Designing a nanobody against the helical face of a gas vesicle protein

The site considered here poses a mixed chemical problem. Much of it is a helical surface where small, greasy side chains sit among acidic and basic ones, and beside it runs a loop that is partly oily and partly positively charged. A binder has to cover the greasy patches with well-fitting nonpolar groups while giving the charged residues suitable partners, or at least not crowding them with like charge.

The target is a GvpL/GvpF family gas vesicle protein from an unclassified Rhodococcus, and the sequence used may be one domain of it. Proteins of this family are associated with gas vesicles, the gas-filled protein shells that help some microbes float. The binder is a nanobody, a single antibody domain that binds largely through three loops, CDR1 to CDR3. Residues are numbered sequentially along each chain, not by an antibody scheme.

Target sequence: MRTIVTNTGTWVYAVVGDGPIDADLPPGVAGERVRVIEAAGLTAVVGSVPFDTFGDEALHRNLEKADWLDDVARVHDGVVGAVAHTADTVPMRLATVYSDDDHVRATLSARRTAFDTALRRIAGRAEWGVRGRYVVAS

Starting nanobody: EVKLVESGGGLVQPGGSLRLSCAASGSDSSMSQMGWYRQTPGKQRDLVADIYKSGSTNYGDSVKGRFTISRDNTKNTVYLQMNSLKPEDTAVYYCYGLDRRVRLYWGQGTQVTVSS

Modelled complex:
């Protein structure tokens, strides 16, 4: 069976410091279960999204429609808000999509110092965005 | 509360140029994304162009090569330079912005009319 080849990408909602997220998180932008992945002492809040809707070309076309933008922005903000109730949180820009979880882990490792700095400056409300592969608007 | 203030709309002849501006003001008005959608008669509201705080841009297919989006992060202002205007560019142009918490804001819209 071809189960090791997925037709999904990884949408990133936020990055938090190490530790469990003890929250009942709402569904993500594709209605998916919001989950976490860890690397370099950081935790990314993510969801699996289908490439037929969230792949580079499809995502670009969908973001061209104002109603679609309204819907995904609302859902994304809802996830970030829920996480922020329980942890110091660096929100990600809308439409931060990676080809898979390993690319997200690589980004956490490569940008660890920048994320650590942003997390220490939570009282300053520092904004932090990370570009990924397959992102049409980042 | 964030407010988006648009300016620069108007009437212009085919082949002409026009520059739209949109400034974000209010508490926490630093926008992670800003840009423009337009609504043409009989059509849905569609992306014209947007720009991230980083400077990355996206353009709708029908305006690529003719329109240029830019932003001044110190003024929280986005600009749309529209060159080689065509009658099909006639629309209401809506400024939009996403703040750092991914809250979405819309301007009131400004009319652009391209006619001889």
């Amino acid at each position: 069976m071809r189960t090791i080849v997925t037709n999904t990408g990884t949408w990133v909602y936020a990055v938090v410091g190490d530790g469990p997220i003890d929250a009942d998180l709402p569904p993500g932008v594709a209605g998916e279960r919001v989950r976490v992945i860890e690397a370099a002492g950081l935790t990314a809040v993510v969801g699996s999204v289908p490439f037929d809707t969230f792949g580079d070309e499809a995502l670009h076309r969908n973001l061209e429609k104002a109603d679609w933008l309204d819907d995904v922005a609302r859902v994304h903000d809802g996830v970030v808000g829920a996480v922020a109730h329980t942890a110091d949180t660096v929100p990600m820009r809308l439409a931060t999509v990676y080809s898979d979880d390993d690319h997200v882990r690589a980004t956490l490792s490569a940008r660890r110092t920048a994320f650590d700095t942003a997390l220490r400056r939570i009282a300053g409300r520092a904004e932090w965005g990370v570009r990924g592969r397959y992102v049409v608007a980042s | 509360e964030v407010k988006l203030v648009e300016s620069g709309g108007g009437l212009v002849q085919p082949g002409g140029s026009l520059r739209l501006s949109c400034a974000a003001s209010g508490s926490d008005s630093s926008m992670s994304q800003m840009g423009w959608y337009r609504q043409t008669p009989g059509k849905q509201r569609d992306l014209v162009a947007d720009i991230y705080k980083s400077g990355s841009t996206n353009y709708g297919d029908s305006v690529k090569g003719r329109f240029t989006i830019s932003r001044d992060n110190t003024k929280n202002t986005v600009y749309l330079q529209m060159n080689s205007l065509k009658p099909e560019d006639t629309a209401v142009y809506y400024c939009y912005g996403l703040d750092r918490r991914v809250r979405l804001y819309w301007g009131q819209g400004t009319q652009v009319t391209v006619s001889s």

All structures and outcomes here are computed, not measured. Each verdict on binding is a computational judgement, drawn from how a structure prediction model scored the interface.

In the starting model, the nanobody's framework did much of the work. Its Tyr37 packed on the target's Glu64, Ala66 and Leu69 and hydrogen-bonded to the backbone of Leu63, while its Trp106 packed on Ala66 and hydrogen-bonded to Asp70. From CDR3, Leu104 packed on the target's Leu69, Asp70 and Ala73, and Val102 on His76 and Leu94. Tyr52 in CDR2 lay against the target's Arg93. This design was the first incumbent; each candidate was compared with the incumbent of its moment.

The first candidate carried Y52F, in CDR2. Y52F versus the incumbent, predicted binding: advantage to the incumbent, which stayed. Tyr52 had packed on the target's Arg93, and the model of the variant was too uncertain to show what Phe52 did. The replacement removes only a hydroxyl, for which no hydrogen bond had been seen, so the contacts do not explain the loss.

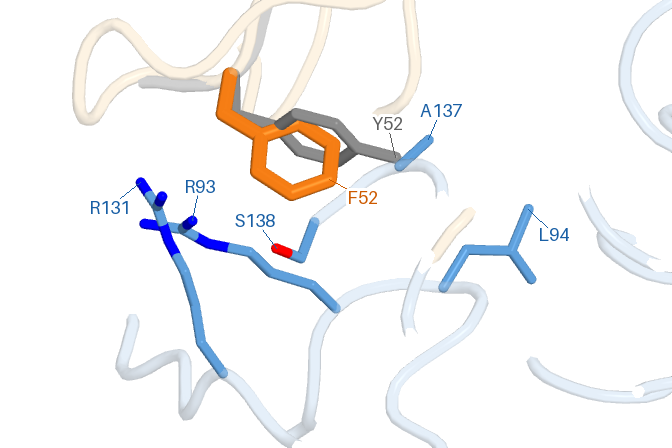
Y52F near the target's Arg93 and Leu94, with the old side chain in gray, the new one in orange and target residues in blue; the variant is laid onto the earlier design's pose. Each close-up shows one of several predicted models, with close polar atoms joined by dashes; some don't hold up in repeat predictions, and the text doesn't count them.

The next candidate paired S30E in CDR1 with V102L in CDR3. With both introduced, the prediction was looser binding, and the incumbent was kept. Ser30 had no steady contact with the target, whereas Val102 packed on its His76 and Leu94. No reliable contacts could be read for either new side chain, and the pairing leaves open which replacement did the harm.

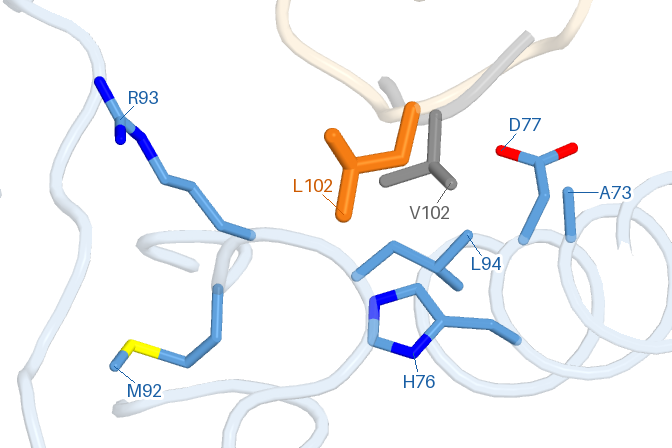
V102L beside the target's His76, Met92, Arg93 and Leu94.

Then came S32K, in CDR1. Versus the incumbent, the S32K variant was probably the weaker binder, by the model's reckoning, and it was set aside. Ser32 had only grazed the target's Glu127, and Lys32 found no dependable position. One possible reason is that the new positive charge sat unfavourably close to the target's Arg93.

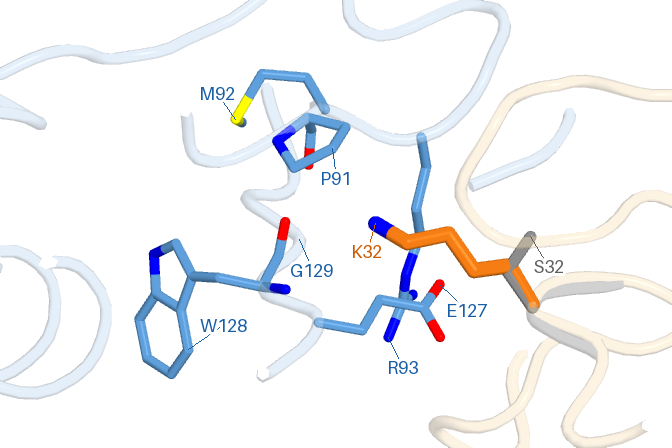
S32K near the target's Arg93 and Glu127, with the variant laid onto the earlier design's pose.

Another candidate combined S32G in CDR1 with L104V in CDR3. With these in place, the target was predicted to be engaged worse than by the incumbent, which remained. Ser32 had little contact to lose, but Leu104 packed on the target's Leu69, Asp70 and Ala73. Valine is smaller and may have filled that patch less well, though the pair cannot be separated and the variant's own contacts were unclear.

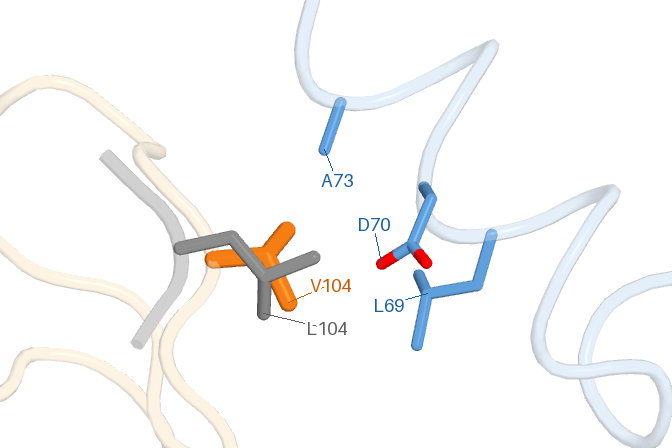
L104V facing the target's Leu69, Asp70 and Ala73.

R101H followed, in CDR3. R101H versus the incumbent, predicted binding: advantage to the incumbent, so the arginine stayed. Arg101 had made only slight contact with the target's Asp77, and His101 could not be placed with confidence. Histidine is shorter and less reliably charged, which may have weakened an attraction to that acidic residue.

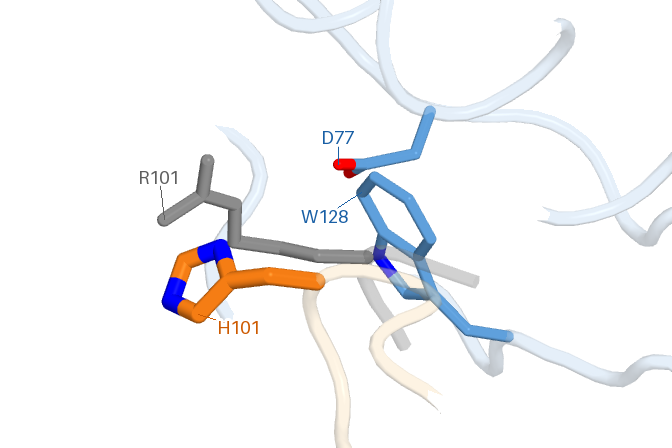
R101H near the target's Asp77 and Trp128.

Position 102 was then revisited with V102Y. With it introduced, the model predicted tighter binding, and the variant became the new incumbent. Val102 had packed on the target's His76 and Leu94; Tyr102 packed instead on Met92 and Arg93. The whole pose shifted, and the binder's Arg103 now packed on the target's Asp77. A larger aromatic ring probably offered more surface to the methionine and arginine, although the shift may have contributed too.

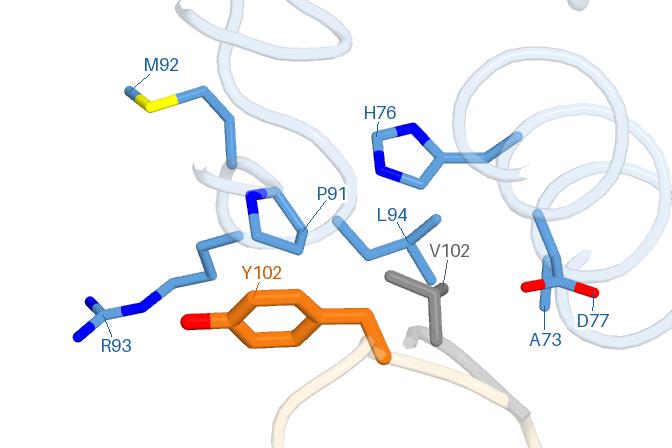
V102Y among the target's His76, Met92, Arg93 and Leu94.

Next, Y102F tested that tyrosine's hydroxyl. Versus the incumbent, the Y102F variant was probably an equally good binder in the model's view, and the incumbent was retained. Tyr102 had packed on the target's Met92 and Arg93, and Phe102 did the same while also touching Pro91. The ring seems to have mattered here more than the hydroxyl.

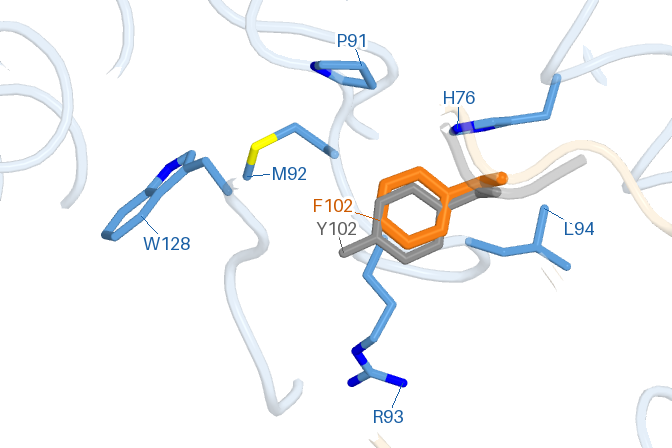
Y102F against the target's Pro91, Met92 and Arg93.

Y52E in CDR2 was then tried together with L104R in CDR3. With both in place, the target was predicted to be engaged far worse than by the incumbent, which held its place. Tyr52 had packed on the target's Arg93, and Leu104 on Leu69, Asp70 and Ala73; neither replacement settled into a trustworthy position. Putting a charged arginine where a greasy leucine had packed may have been costly, but the share of each change is unknown.

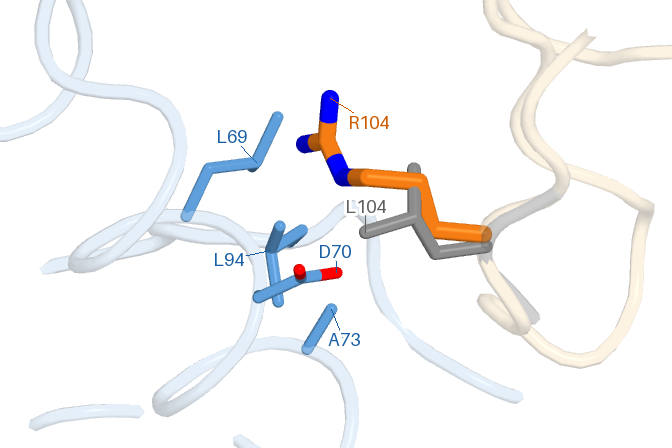
L104R at the target's Leu69, Asp70 and Ala73, with the variant laid onto the earlier design's pose.

The following candidate carried S32D in CDR1 and K53S in CDR2. S32D with K53S versus the incumbent, predicted binding: advantage to the variant, which took over as incumbent. Ser32 had lacked a steady contact in the shifted pose, while Asp32 formed a salt bridge with the target's Arg93. Residue 53 had no steady contact before or after. The new pairing of opposite charges is a likely reason, though K53S was never tested alone.

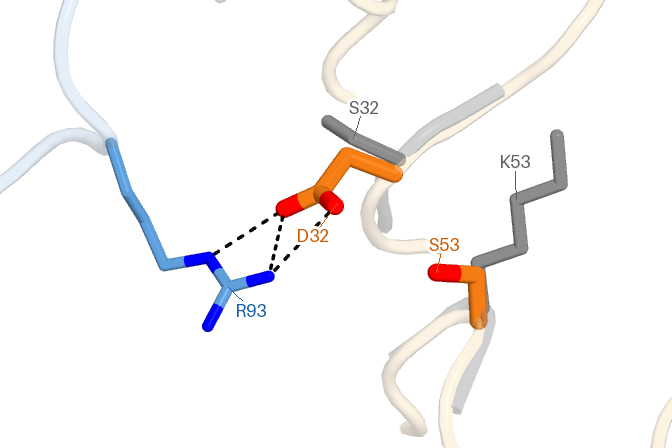
S32D and K53S, with the target's Arg93.

Y52R in CDR2 was next combined with L98Y in CDR3. With the two introduced, the prediction was much looser binding, and the incumbent carried on. Tyr52 had packed on the target's Arg93 and Leu98 on its Leu94, and the variant's contacts could not be made out. An arginine at position 52 would bring like charge towards Arg93, which may have contributed, but L98Y could also be to blame.

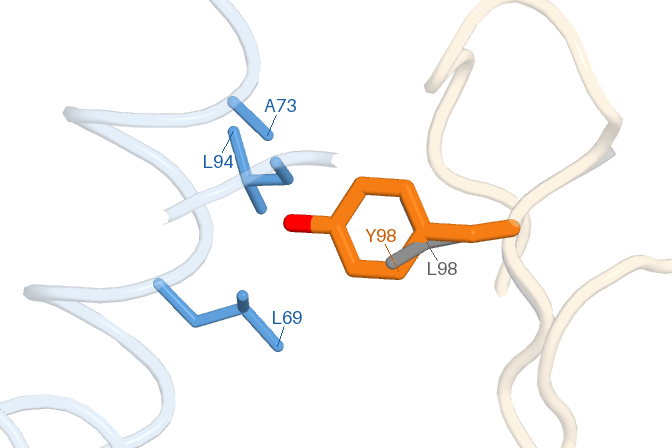
L98Y near the target's Leu69, Ala73 and Leu94, with the variant laid onto the earlier design's pose.

D32N and Y102F were then made together. Versus the incumbent, this variant was probably a far weaker binder, according to the model, and it was dropped. Asp32 had held its salt bridge to the target's Arg93, and Tyr102 had packed on Pro91, Met92 and Arg93; the new contacts were unresolved. Asparagine has no charge, so the salt bridge could not survive. That is the likelier culprit, since Y102F alone had been a tie, albeit in an earlier incumbent.

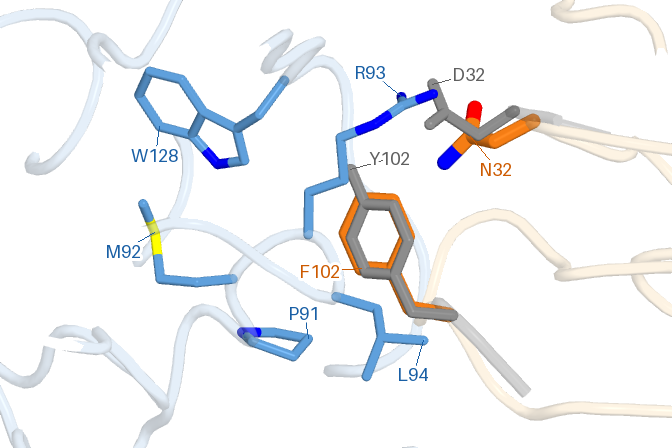
Y102F and D32N near the target's Pro91, Met92 and Arg93.

Two neighbours in CDR3 changed next, Y102L and R103K. With these in place, the target was predicted to be engaged far worse than by the incumbent, which was kept. Tyr102 had packed on the target's Pro91, Met92 and Arg93, and Arg103 on its Asp77, but the replacements gave no readable contacts. R103K preserves the positive charge, while Y102L gives up the aromatic ring; that loss may have mattered more, though the pair does not prove it.

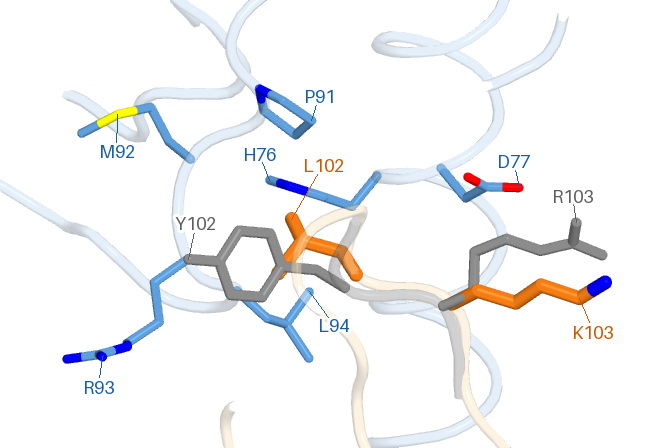
Y102L and R103K near the target's Asp77, Met92 and Arg93, with the variant laid onto the earlier design's pose.

Y52F returned, this time with L104V. Y52F with L104V versus the incumbent, predicted binding: a large advantage to the incumbent, which stayed. Tyr52 still packed on the target's Arg93, and Leu104 on Leu69, Asp70 and Ala73, whereas the variant's contacts were too uncertain to interpret. The smaller valine may again have covered its patch poorly, but the two effects remain entangled.

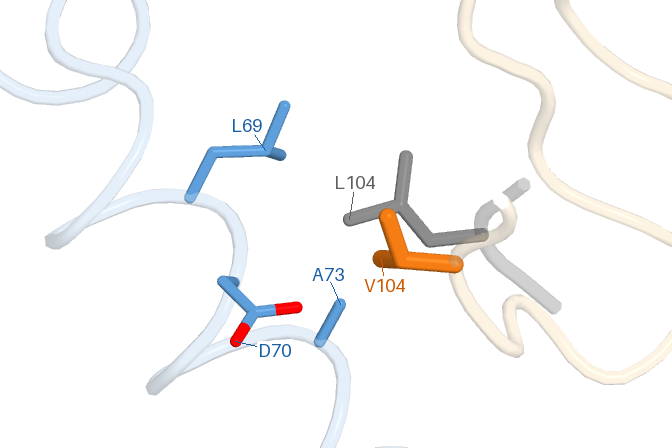
L104V at the target's Leu69, Asp70 and Ala73.

Attention moved to the start of CDR3 with Y96M. With it introduced, the model predicted tighter binding, and methionine was carried forward in a new incumbent. Tyr96 had packed on the target's Leu69, which Met96 only brushed. Elsewhere, the binder's Gln44 gained a hydrogen bond to the backbone of the target's Ala66. That gain may have helped, but the contacts do not show how the replacement brought it about.

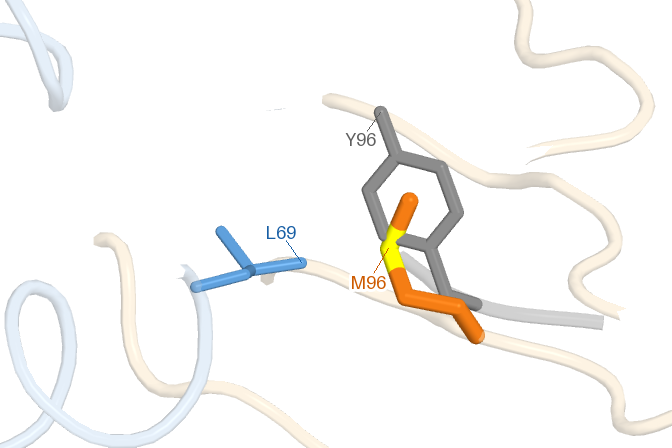
Y96M beside the target's Leu69.

D32G in CDR1 was then paired with R101N in CDR3. Versus the incumbent, the double variant was probably a much weaker binder, as the model saw it, and it went no further. Asp32 had held the salt bridge with the target's Arg93, and Arg101 had packed on Tyr134; no firm contacts emerged for the replacements. Glycine has no side chain with which to keep the salt bridge, a plausible cause, though R101N may have added to the loss.

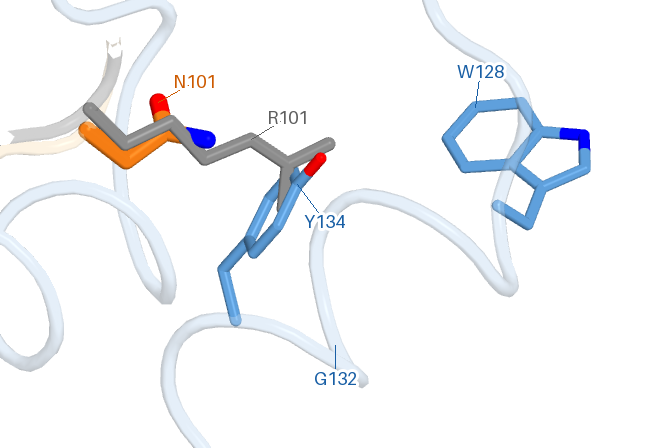
R101N near the target's Trp128 and Tyr134.

L98I and D99N, adjacent in CDR3, came as a pair. With both in place, the target was predicted to be engaged better than by the incumbent, and the variant replaced it. Residue 98 touched the target's Leu94 only lightly before and after, and residue 99 had no steady contact in either case. The contacts therefore do not explain the gain, nor which replacement earned it.

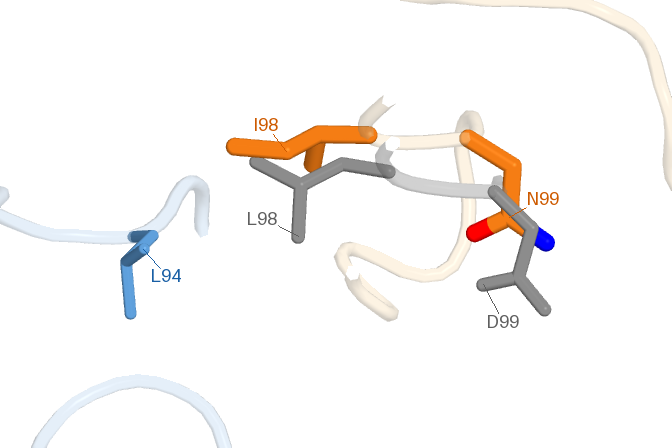
L98I and D99N, with the target's Leu94.

D32Y put an aromatic ring in place of the acid in CDR1. D32Y versus the incumbent, predicted binding: a large advantage to the incumbent, which kept its aspartate. Asp32 had formed a salt bridge with the target's Arg93; Tyr32 packed on that same arginine, but the binder's Tyr52 lost its own contact there. Packing apparently did not make up for the lost charge pairing.

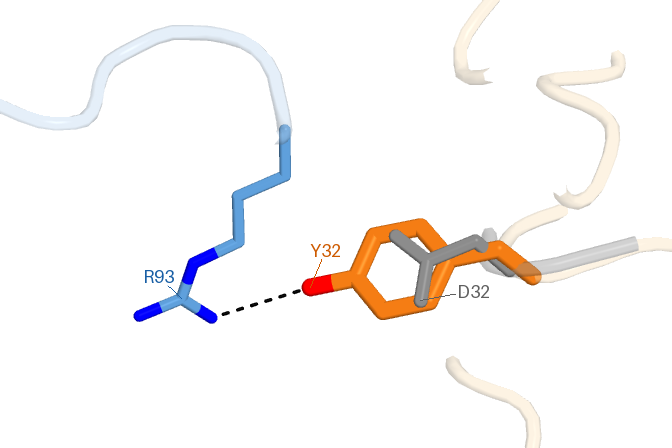
D32Y at the target's Arg93.

The best design overall was therefore the incumbent that combined V102Y, S32D, K53S, Y96M, L98I and D99N. It was predicted to bind far better than the starting nanobody, with a confidently modelled interface, though whether it binds in reality is unknown.

Final nanobody: EVKLVESGGGLVQPGGSLRLSCAASGSDSSMDQMGWYRQTPGKQRDLVADIYSSGSTNYGDSVKGRFTISRDNTKNTVYLQMNSLKPEDTAVYYCMGINRRYRLYWGQGTQVTVSS

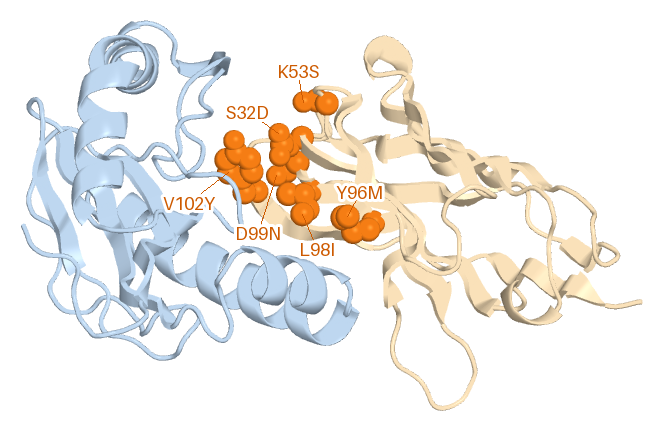
The whole final complex, with the target in pale blue, the binder in pale orange and the side chains that differ from the start shown as orange spheres.

What the predictions favor is a binder that meets this target's Arg93 with both negative charge and aromatic surface. At position 32, aspartate suited it: lysine and tyrosine each did worse alone, and asparagine and glycine did worse in combinations. At position 102, an aromatic ring was preferred. Tyrosine improved on valine, phenylalanine matched tyrosine, and leucine appeared only in losing pairs. Tyr52 also seems worth keeping, since even phenylalanine lost there, for reasons the contacts do not reveal.

On the helical face, Leu104 covers the target's Leu69, Asp70 and Ala73. Valine and arginine there appeared only in losing pairs, so keeping leucine is sensible but not proven. Around it, the framework residues Tyr37, Gln44, Arg45, Leu47 and Trp106 hold the stretch from Leu63 to Asp70. They were never varied, so their value is inferred from their contacts alone. In CDR3, Arg103 forms a salt bridge with the target's Asp77, which argues for a positive charge there, and Arg101 did better than histidine.

Position 96 accepted methionine in place of tyrosine, and isoleucine at 98 with asparagine at 99 was favored as a pair, without a clear contact to explain it. The main things to avoid are removing the negative charge at 32, giving up the ring at 102 and, more tentatively, placing positive charge at 52 or trimming the leucine at 104.